Side-chain replacements in a minibinder for an anaerobic dehydrogenase

The target is an anaerobic dehydrogenase from the FCB group, or possibly one domain of it.

Target sequence: MNVFAEVEDHPGYYIFKCPGCGLAHYVNTNPEFGIVWQFNGNLVKPTISPSLFVNASGLNPTTPKCHSFIKEGKIEFLNDCTHELAGKIIDLTEI

Starting binder: QSVDEIAFRRIVDAQREIRGAKDPDAAKQVLQETAEKLRRELGPDLSVEEIVKAVEALVERAKNDIELLRDAVDQILTLFADRILEKRRRR

Backbone model:
């Protein structure tokens, strides 16, 4: 089943559930909407490039810093995450 | 379209526009105009007011740092991506 979902009326703009943050994160592949990631087009086992770094600045005190790679439907959290899954590799779940 | 999807579209527009801002005042103007559009277009919906308050709080925390002002949009998008995903699961 799909782990990425395309946002309605936003072709190429995807969201997924992050197991580390417990929040959704976005990945955009359409230059009309902003910064573009490379994406293998596979909604079941996505691979994107480059990494994601959500709340990198710490500006939002209510959410963790979340730094990750997504490859083949797995999310690899780097050690600079401030949530419990820092340094772990987790399977993304159905959306 | 739901309130959350319309709001998400406005915030995605803001993300694109804020990347073109040359200084912190221009970036703040993008965010202030986005908040005004949300209030005007979506009316007195409590979830719209929550969005606008989140925008205003992050702008205040970002002060005059243009990179932090850009991050503010990204954080707001994260919050609303989760709301869209949550509503999708309930259907």
């Amino acid at each position: 089943m799909n782990v990425f979902a395309e946002v309605e009326d936003h072709p190429g703009y995807y969201i997924f559930k992050c197991p580390g943050c417990g929040l959704a994160h976005y990945v955009n592949t359409n230059p009309e909407f902003g910064i573009v990631w490379q994406f293998n087009g596979n909604l079941v086992k996505p691979t994107i490039s480059p990494s994601l770094f959500v709340n990198a600045s710490g500006l939002n005190p209510t959410t963790p810093k979340c730094h990750s790679f997504i490859k083949e439907g797995k999310i690899e959290f780097l050690n600079d995450c401030t949530h419990e899954l820092a340094g772990k590799i987790i399977d993304l779940t159905e959306i | 379209q739901s309130v959350d999807e319309i709001a998400f579209r406005r915030i995605v527009d803001a993300q694109r526009e804020i990347r073109g801002a040359k200084d912190p005042d221009a970036a703040k103007q993008v965010l202030q105009e986005t908040a005004e559009k949300l209030r005007r277009e979506l009316g007195p919906d409590l979830s719209v007011e929550e969005i606008v308050k989140a925008v205003e709080a992050l702008v205040e925390r970002a002060k005059n740092d243009i990179e932090l002002l850009r991050d503010a949009v990204d954080q707001i998008l994260t919050l609303f991506a989760d709301r869209i995903l949550e509503k999708r699961r309930r259907r």

All structures and outcomes described here are computed predictions, unverified by measurement.

The first candidate changes binder Gln15 to Glu and Leu85 to Ile. Gln15, in the first helix, hydrogen-bonds to target Tyr26, while Leu85, in the fourth, lies against target Ile15, Lys17, Ala24 and Ile95. The pair is predicted to make the binder less potent, so the starting sequence remains the working design. Glu15 loses the hydrogen bond, and the β-branched Ile85 no longer reaches Lys17. Either loss could be responsible.

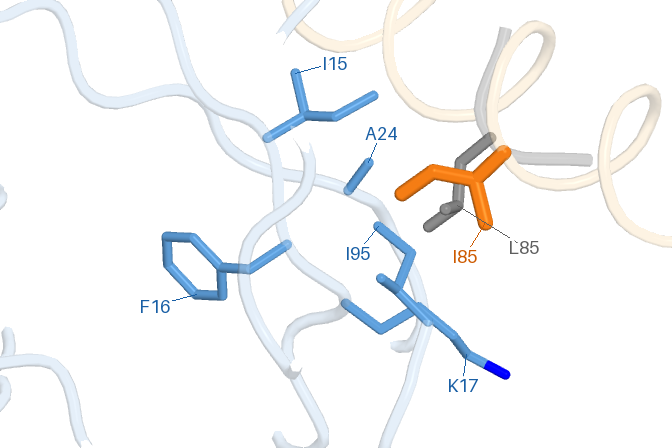
Leu85 to Ile, with the old side chain gray, the new one orange, and target Ile15, Phe16, Lys17, Ala24 and Ile95 blue. Only one of the repeated predictions is pictured each time, with dashes for its possible hydrogen bonds; the discussion ignores those that don't recur across predictions.

The next candidate changes binder Val12 to Ile and Arg88 to Val. Val12 rests on target Tyr13 and Phe33, and Arg88 on target Ala5. Predicted affinity is about level, and neither replacement is kept. Ile12 meets the same rings, while Val88 has no lasting contact, suggesting that the Ala5 contact contributes little.

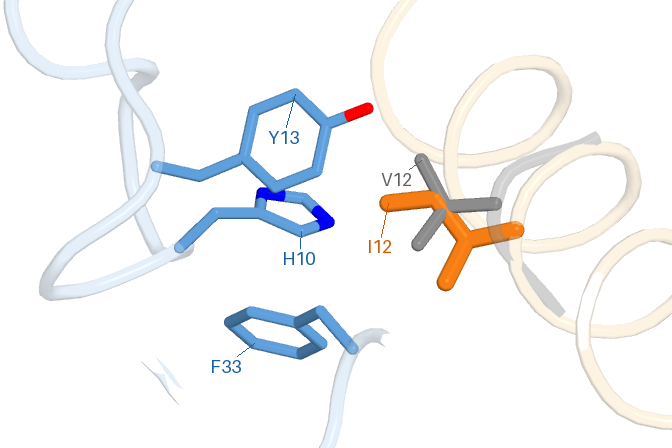
Val12 to Ile beside target His10, Tyr13 and Phe33.

Binder Arg16 to Glu is paired with Ala72 to Leu. Arg16 hydrogen-bonds to the backbone of target Glu32, and Ala72 grazes target Leu59. With these in place, the binder is expected to bind less well, and both are dropped. Glu16 cannot donate that bond and brings negative charge toward an acidic residue. Leu72 finds no steady partner, and binder Leu58 and Arg61 lose contacts with the target's Leu59 loop, so both sites may contribute.

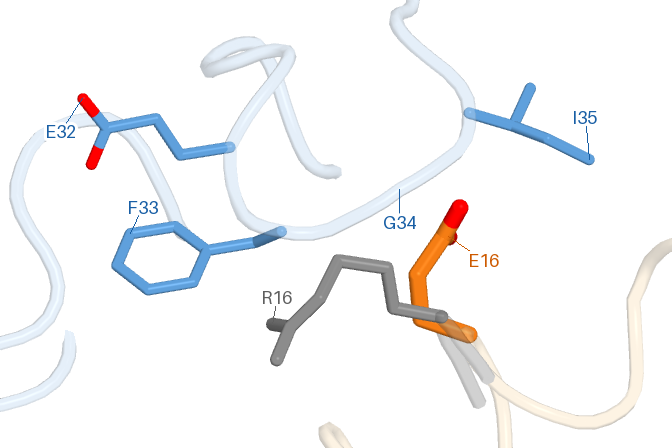
Arg16 to Glu beside target Glu32, Phe33, Gly34 and Ile35.

Another candidate changes binder Phe8 to Leu and Gln75 to Arg. Phe8 lies on target Val7 and Tyr13. Gln75 sits against target Asn55 and hydrogen-bonds to target Asn60 and Thr63. The change seems to hurt predicted binding badly and is discarded. No reliable bound arrangement emerges, so a lost aromatic ring and crowding by arginine are only possible explanations.

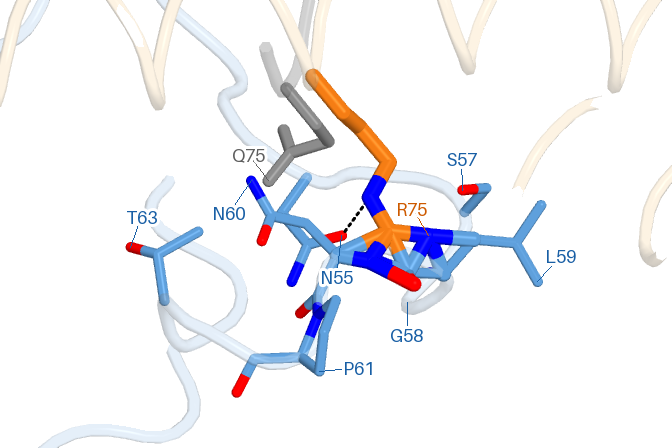
Gln75 to Arg near target Asn55, Ser57, Leu59, Asn60 and Thr63.

Binder Phe8 to Tyr comes with Arg9 to Ser, altering the ring on target Val7 and Tyr13 and the side chain resting on target His10. Computed affinity is roughly maintained, and the working design stands. Tyr8 keeps the ring's partners and adds target Ile15, whereas Ser9 only brushes His10. Gains and losses here and elsewhere may cancel.

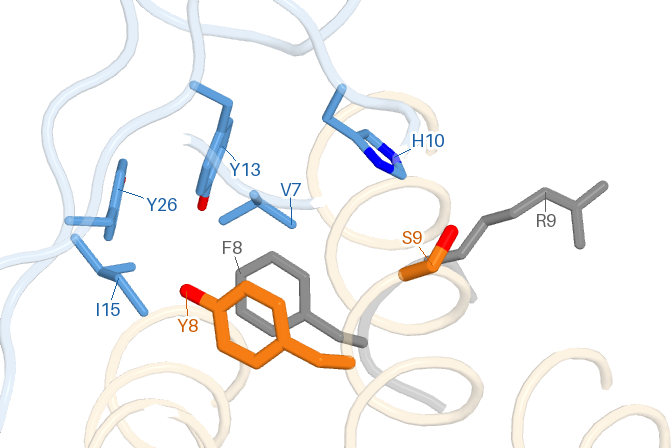
Phe8 to Tyr and Arg9 to Ser with target Val7, His10, Tyr13, Ile15 and Tyr26.

The following candidate changes binder Arg16 to Lys and Asp74 to Trp. The original residues hydrogen-bond to the target's Glu32 backbone and Tyr26, respectively. The pair may weaken binding, by prediction, and is not kept. Lys16 retains the charge but loses the bond, and Trp74 trades Tyr26 for target Trp37. The salt bridge from binder Asp82 to target Lys17 also goes, so the new packing probably fails to repay the polar losses.

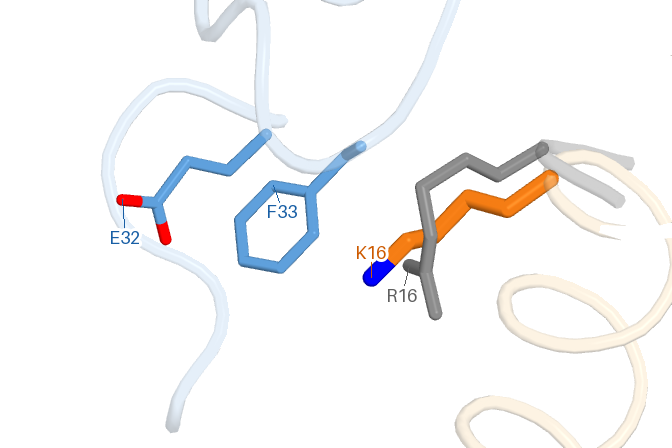
Arg16 to Lys beside target Glu32 and Phe33.

Binder Ala62 to Val is combined with Gln75 to Leu. Ala62, in the third helix, skims target Leu59, and Gln75 bonds to target Asn60 and Thr63. Predicted affinity falls sharply, and both are set aside. The complex cannot be modelled with confidence. Leucine offers no side-chain hydrogen bonds to this polar loop, though the bulkier Val62 may also matter.

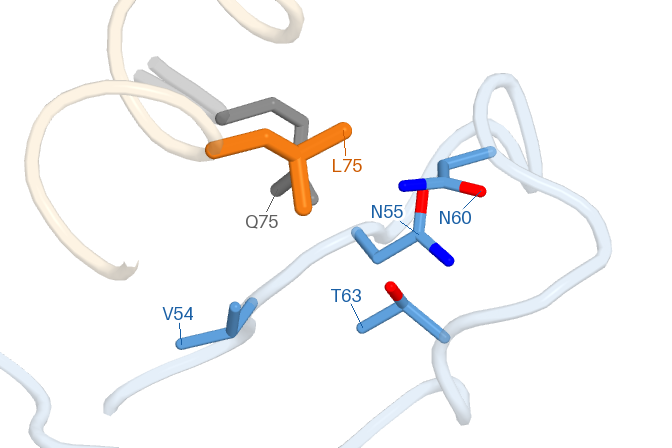
Gln75 to Leu near target Val54, Asn55, Asn60 and Thr63.

Binder Phe8 to Tyr is next paired with Asp71 to Gln. Phe8 covers target Val7 and Tyr13, and Asp71 hydrogen-bonds to target Ser57. With these replacements, the binder is expected to bind much worse, and neither is adopted. Its placement is uncertain. Since Tyr8 is tolerated alongside Ser9, suspicion falls on losing the carboxylate at 71, a good acceptor for a serine hydroxyl.

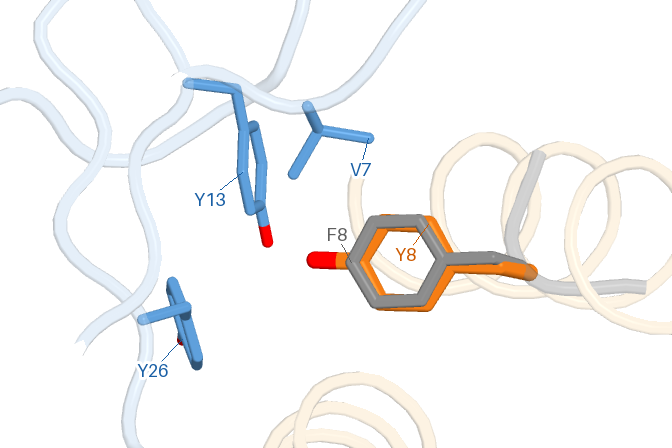
Phe8 to Tyr, overlaid on the working design's pose, with target Val7, Tyr13 and Tyr26.

A further candidate changes binder Leu68 to Phe and Arg89 to Lys. Leu68 touches target Leu59, and Arg89 hydrogen-bonds to the backbone of target Glu94. The change appears very damaging to predicted binding and is dropped. With no dependable model of the complex, crowding at Leu59 cannot be distinguished from loss of the backbone bond.

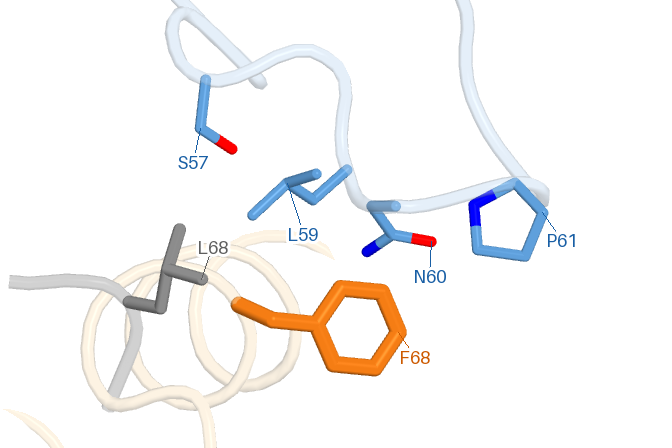
Leu68 to Phe near target Ser57, Leu59, Asn60 and Pro61.

Binder Asp74 to Gln and Gln75 to Asn alter neighbors in the fourth helix, the first bonded to target Tyr26 and the second to target Asn60 and Thr63. Computed affinity improves greatly, and this becomes the working design. Gln74 keeps the Tyr26 bond without a charge, and the shorter Asn75 now bonds to target Asn55. The first helix also adjusts, bringing binder Phe8 onto target Phe33 and binder Gln15 to that residue's backbone. The neutral amides may seat the binder better, but their shares cannot be separated.

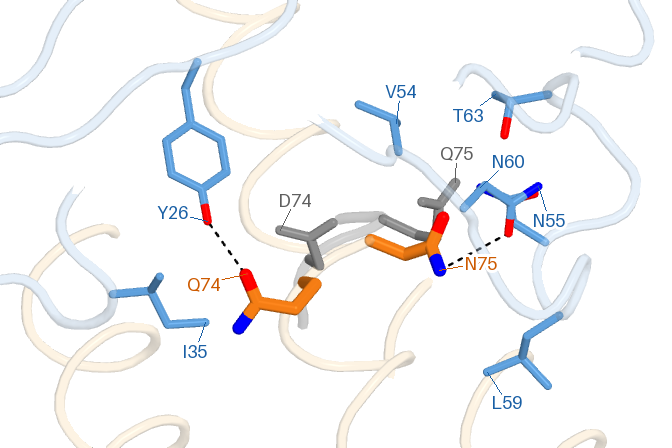
Asp74 to Gln and Gln75 to Asn with target Tyr26, Ile35, Val54, Asn55, Asn60 and Thr63.

The next candidate changes binder Ile6 to Arg and Arg9 to Ser. Neither holds a steady target contact in the working design. The pair is predicted to render the binder less potent and is not kept. The new residues are equally detached, although binder Gln15 loses its bond to target Phe33. Direct contacts do not explain the result.

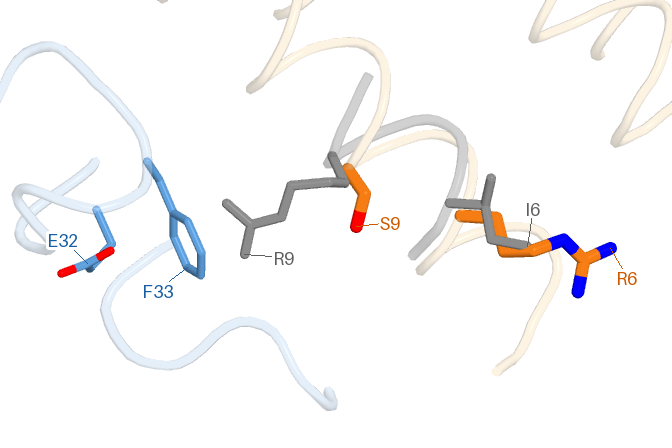
Ile6 to Arg and Arg9 to Ser with target Glu32 and Phe33.

Binder Arg9 to Ser is then joined with Arg16 to Asp. Arg9 has no lasting partner, and Arg16 now only grazes target Glu32. Predicted affinity drops steeply, leaving the working design unchanged. Ser9 brushes target His10 and Asp16 settles against target Phe33, while binder Phe8 and Gln15 lose their hold on Phe33. Removing positive charge and adding a carboxylate near Glu32 may displace the helix.

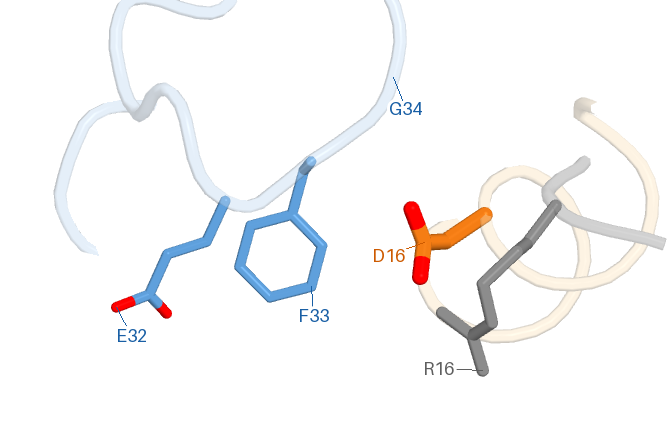
Arg16 to Asp beside target Glu32, Phe33 and Gly34.

Another candidate changes binder Phe8 to Leu and Arg61 to Val. Phe8 now nestles among target His10, Tyr13 and Phe33. Arg61 bonds to the backbone of target Leu59 and lies on target Pro61. With both replaced, the binder is expected to bind far worse, and they are discarded. No trustworthy complex is obtained. Both Leu8 candidates fare this way, suggesting a need for the ring, though Val61 also forfeits a hydrogen-bond donor.

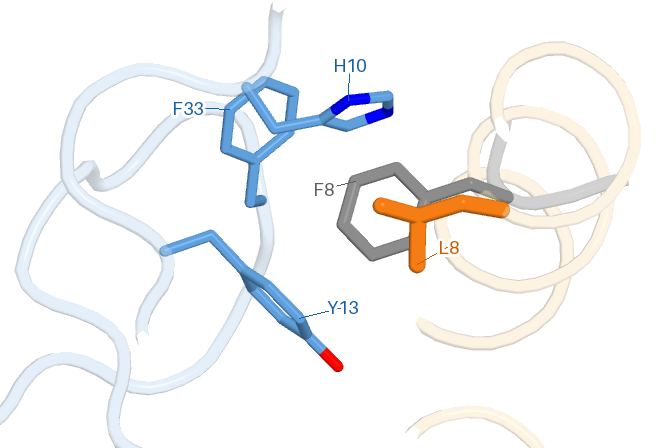
Phe8 to Leu among target His10, Tyr13 and Phe33.

Binder Arg9 to Ser is paired with Leu58 to Phe. Arg9 lacks a steady contact, while Leu58, in the third helix, rests on target Leu59 and Asn60. The change seems to help predicted binding, and both replacements enter the working design. Ser9 stays free, and Phe58 keeps the same partners. Its broader face may cover the loop better, although neither replacement is tested alone.

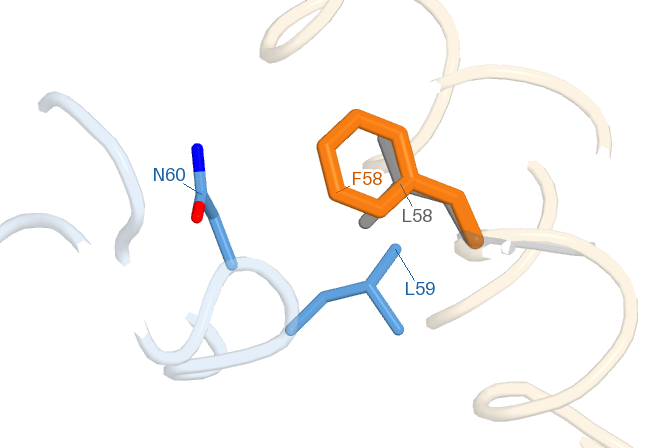
Leu58 to Phe against target Leu59 and Asn60.

The following candidate changes binder Gln1 to Asn and Arg88 to Lys. Gln1, at the chain's tip, has no steady partner, and Arg88 lightly touches target Ala5, Ile15 and Ile95. Computed affinity worsens greatly, and neither is retained. Asn1 remains free, Lys88 still skims Ala5 and Ile15, and binder Phe80 leaves target Tyr13. These modest shifts do not account for so large an effect.

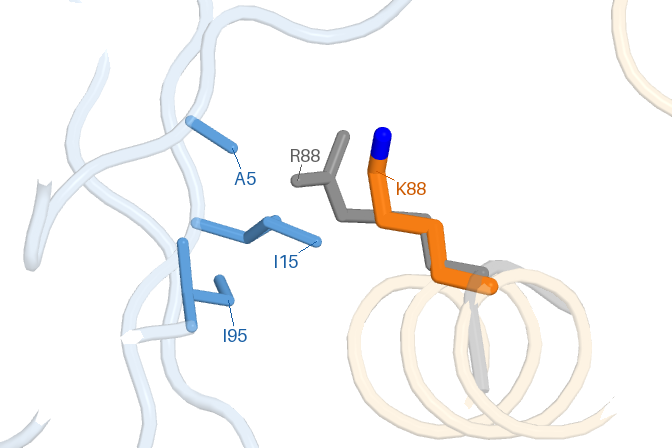
Arg88 to Lys near target Ala5, Ile15 and Ile95.

Binder Asp71 to Glu comes with Leu85 to Ile. Asp71 bonds to target Ser57, and Leu85 lies on target Lys17, Ala24 and Ile95. The pair is predicted to make the binder much less potent and is dropped. Glu71 keeps Ser57 and adds bonds to the loop's backbone, and Ile85 adds target Ile15. However, binder Phe8 and Gln15 leave target Phe33, so the local gains may come at the cost of the overall fit.

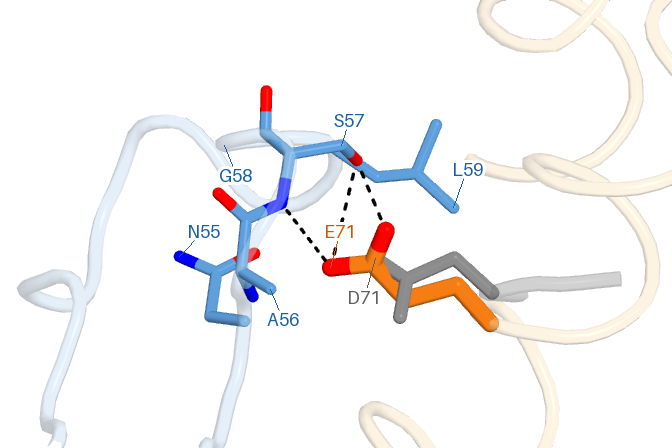
Asp71 to Glu beside target Asn55, Ala56, Ser57, Gly58 and Leu59.

The best design carries Arg9 to Ser, Leu58 to Phe, Asp74 to Gln and Gln75 to Asn. Its interface is confidently modelled, and it is predicted to bind far better than the starting binder.

Final binder: QSVDEIAFSRIVDAQREIRGAKDPDAAKQVLQETAEKLRRELGPDLSVEEIVKAVEAFVERAKNDIELLRDAVQNILTLFADRILEKRRRR

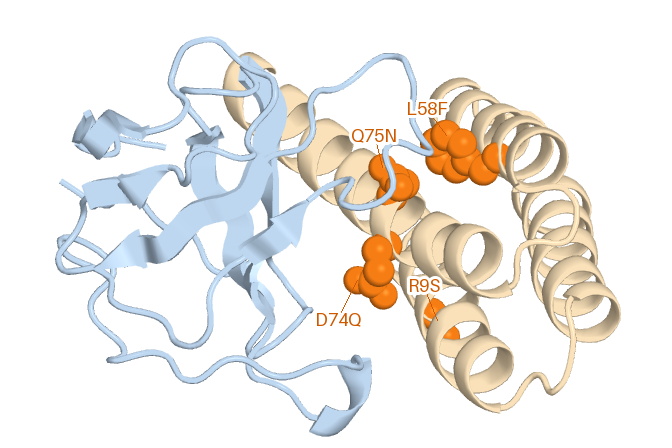
The final complex, with the target pale blue, the binder pale orange, and side chains that differ from the start as orange spheres.

The predictions favor a binder whose fourth helix lays nonpolar residues along the target's strands: Leu77 on Tyr26, Phe80 on Tyr13, Ala81 on Ala24, Ile84 on Ile15, and Leu85 on Lys17 and Ala24. Polar partners on that helix do best as Asp71 for target Ser57, Gln74 for target Tyr26 and Asn75 for target Asn55. On the first helix, the favored features are an aromatic ring at 8, Val12 and Gln15 against target Phe33, and arginine at 16 near target Glu32. On the third, Phe58 and Arg61 cover the target loop from Leu59 to Pro61.

The predictions disfavor candidates with leucine at 8, acids at 15 or 16, longer side chains at 71, arginine or leucine at 75, and isoleucine at 85. Because every replacement comes paired with another, these preferences remain inferences, best supported where they recur with different partners.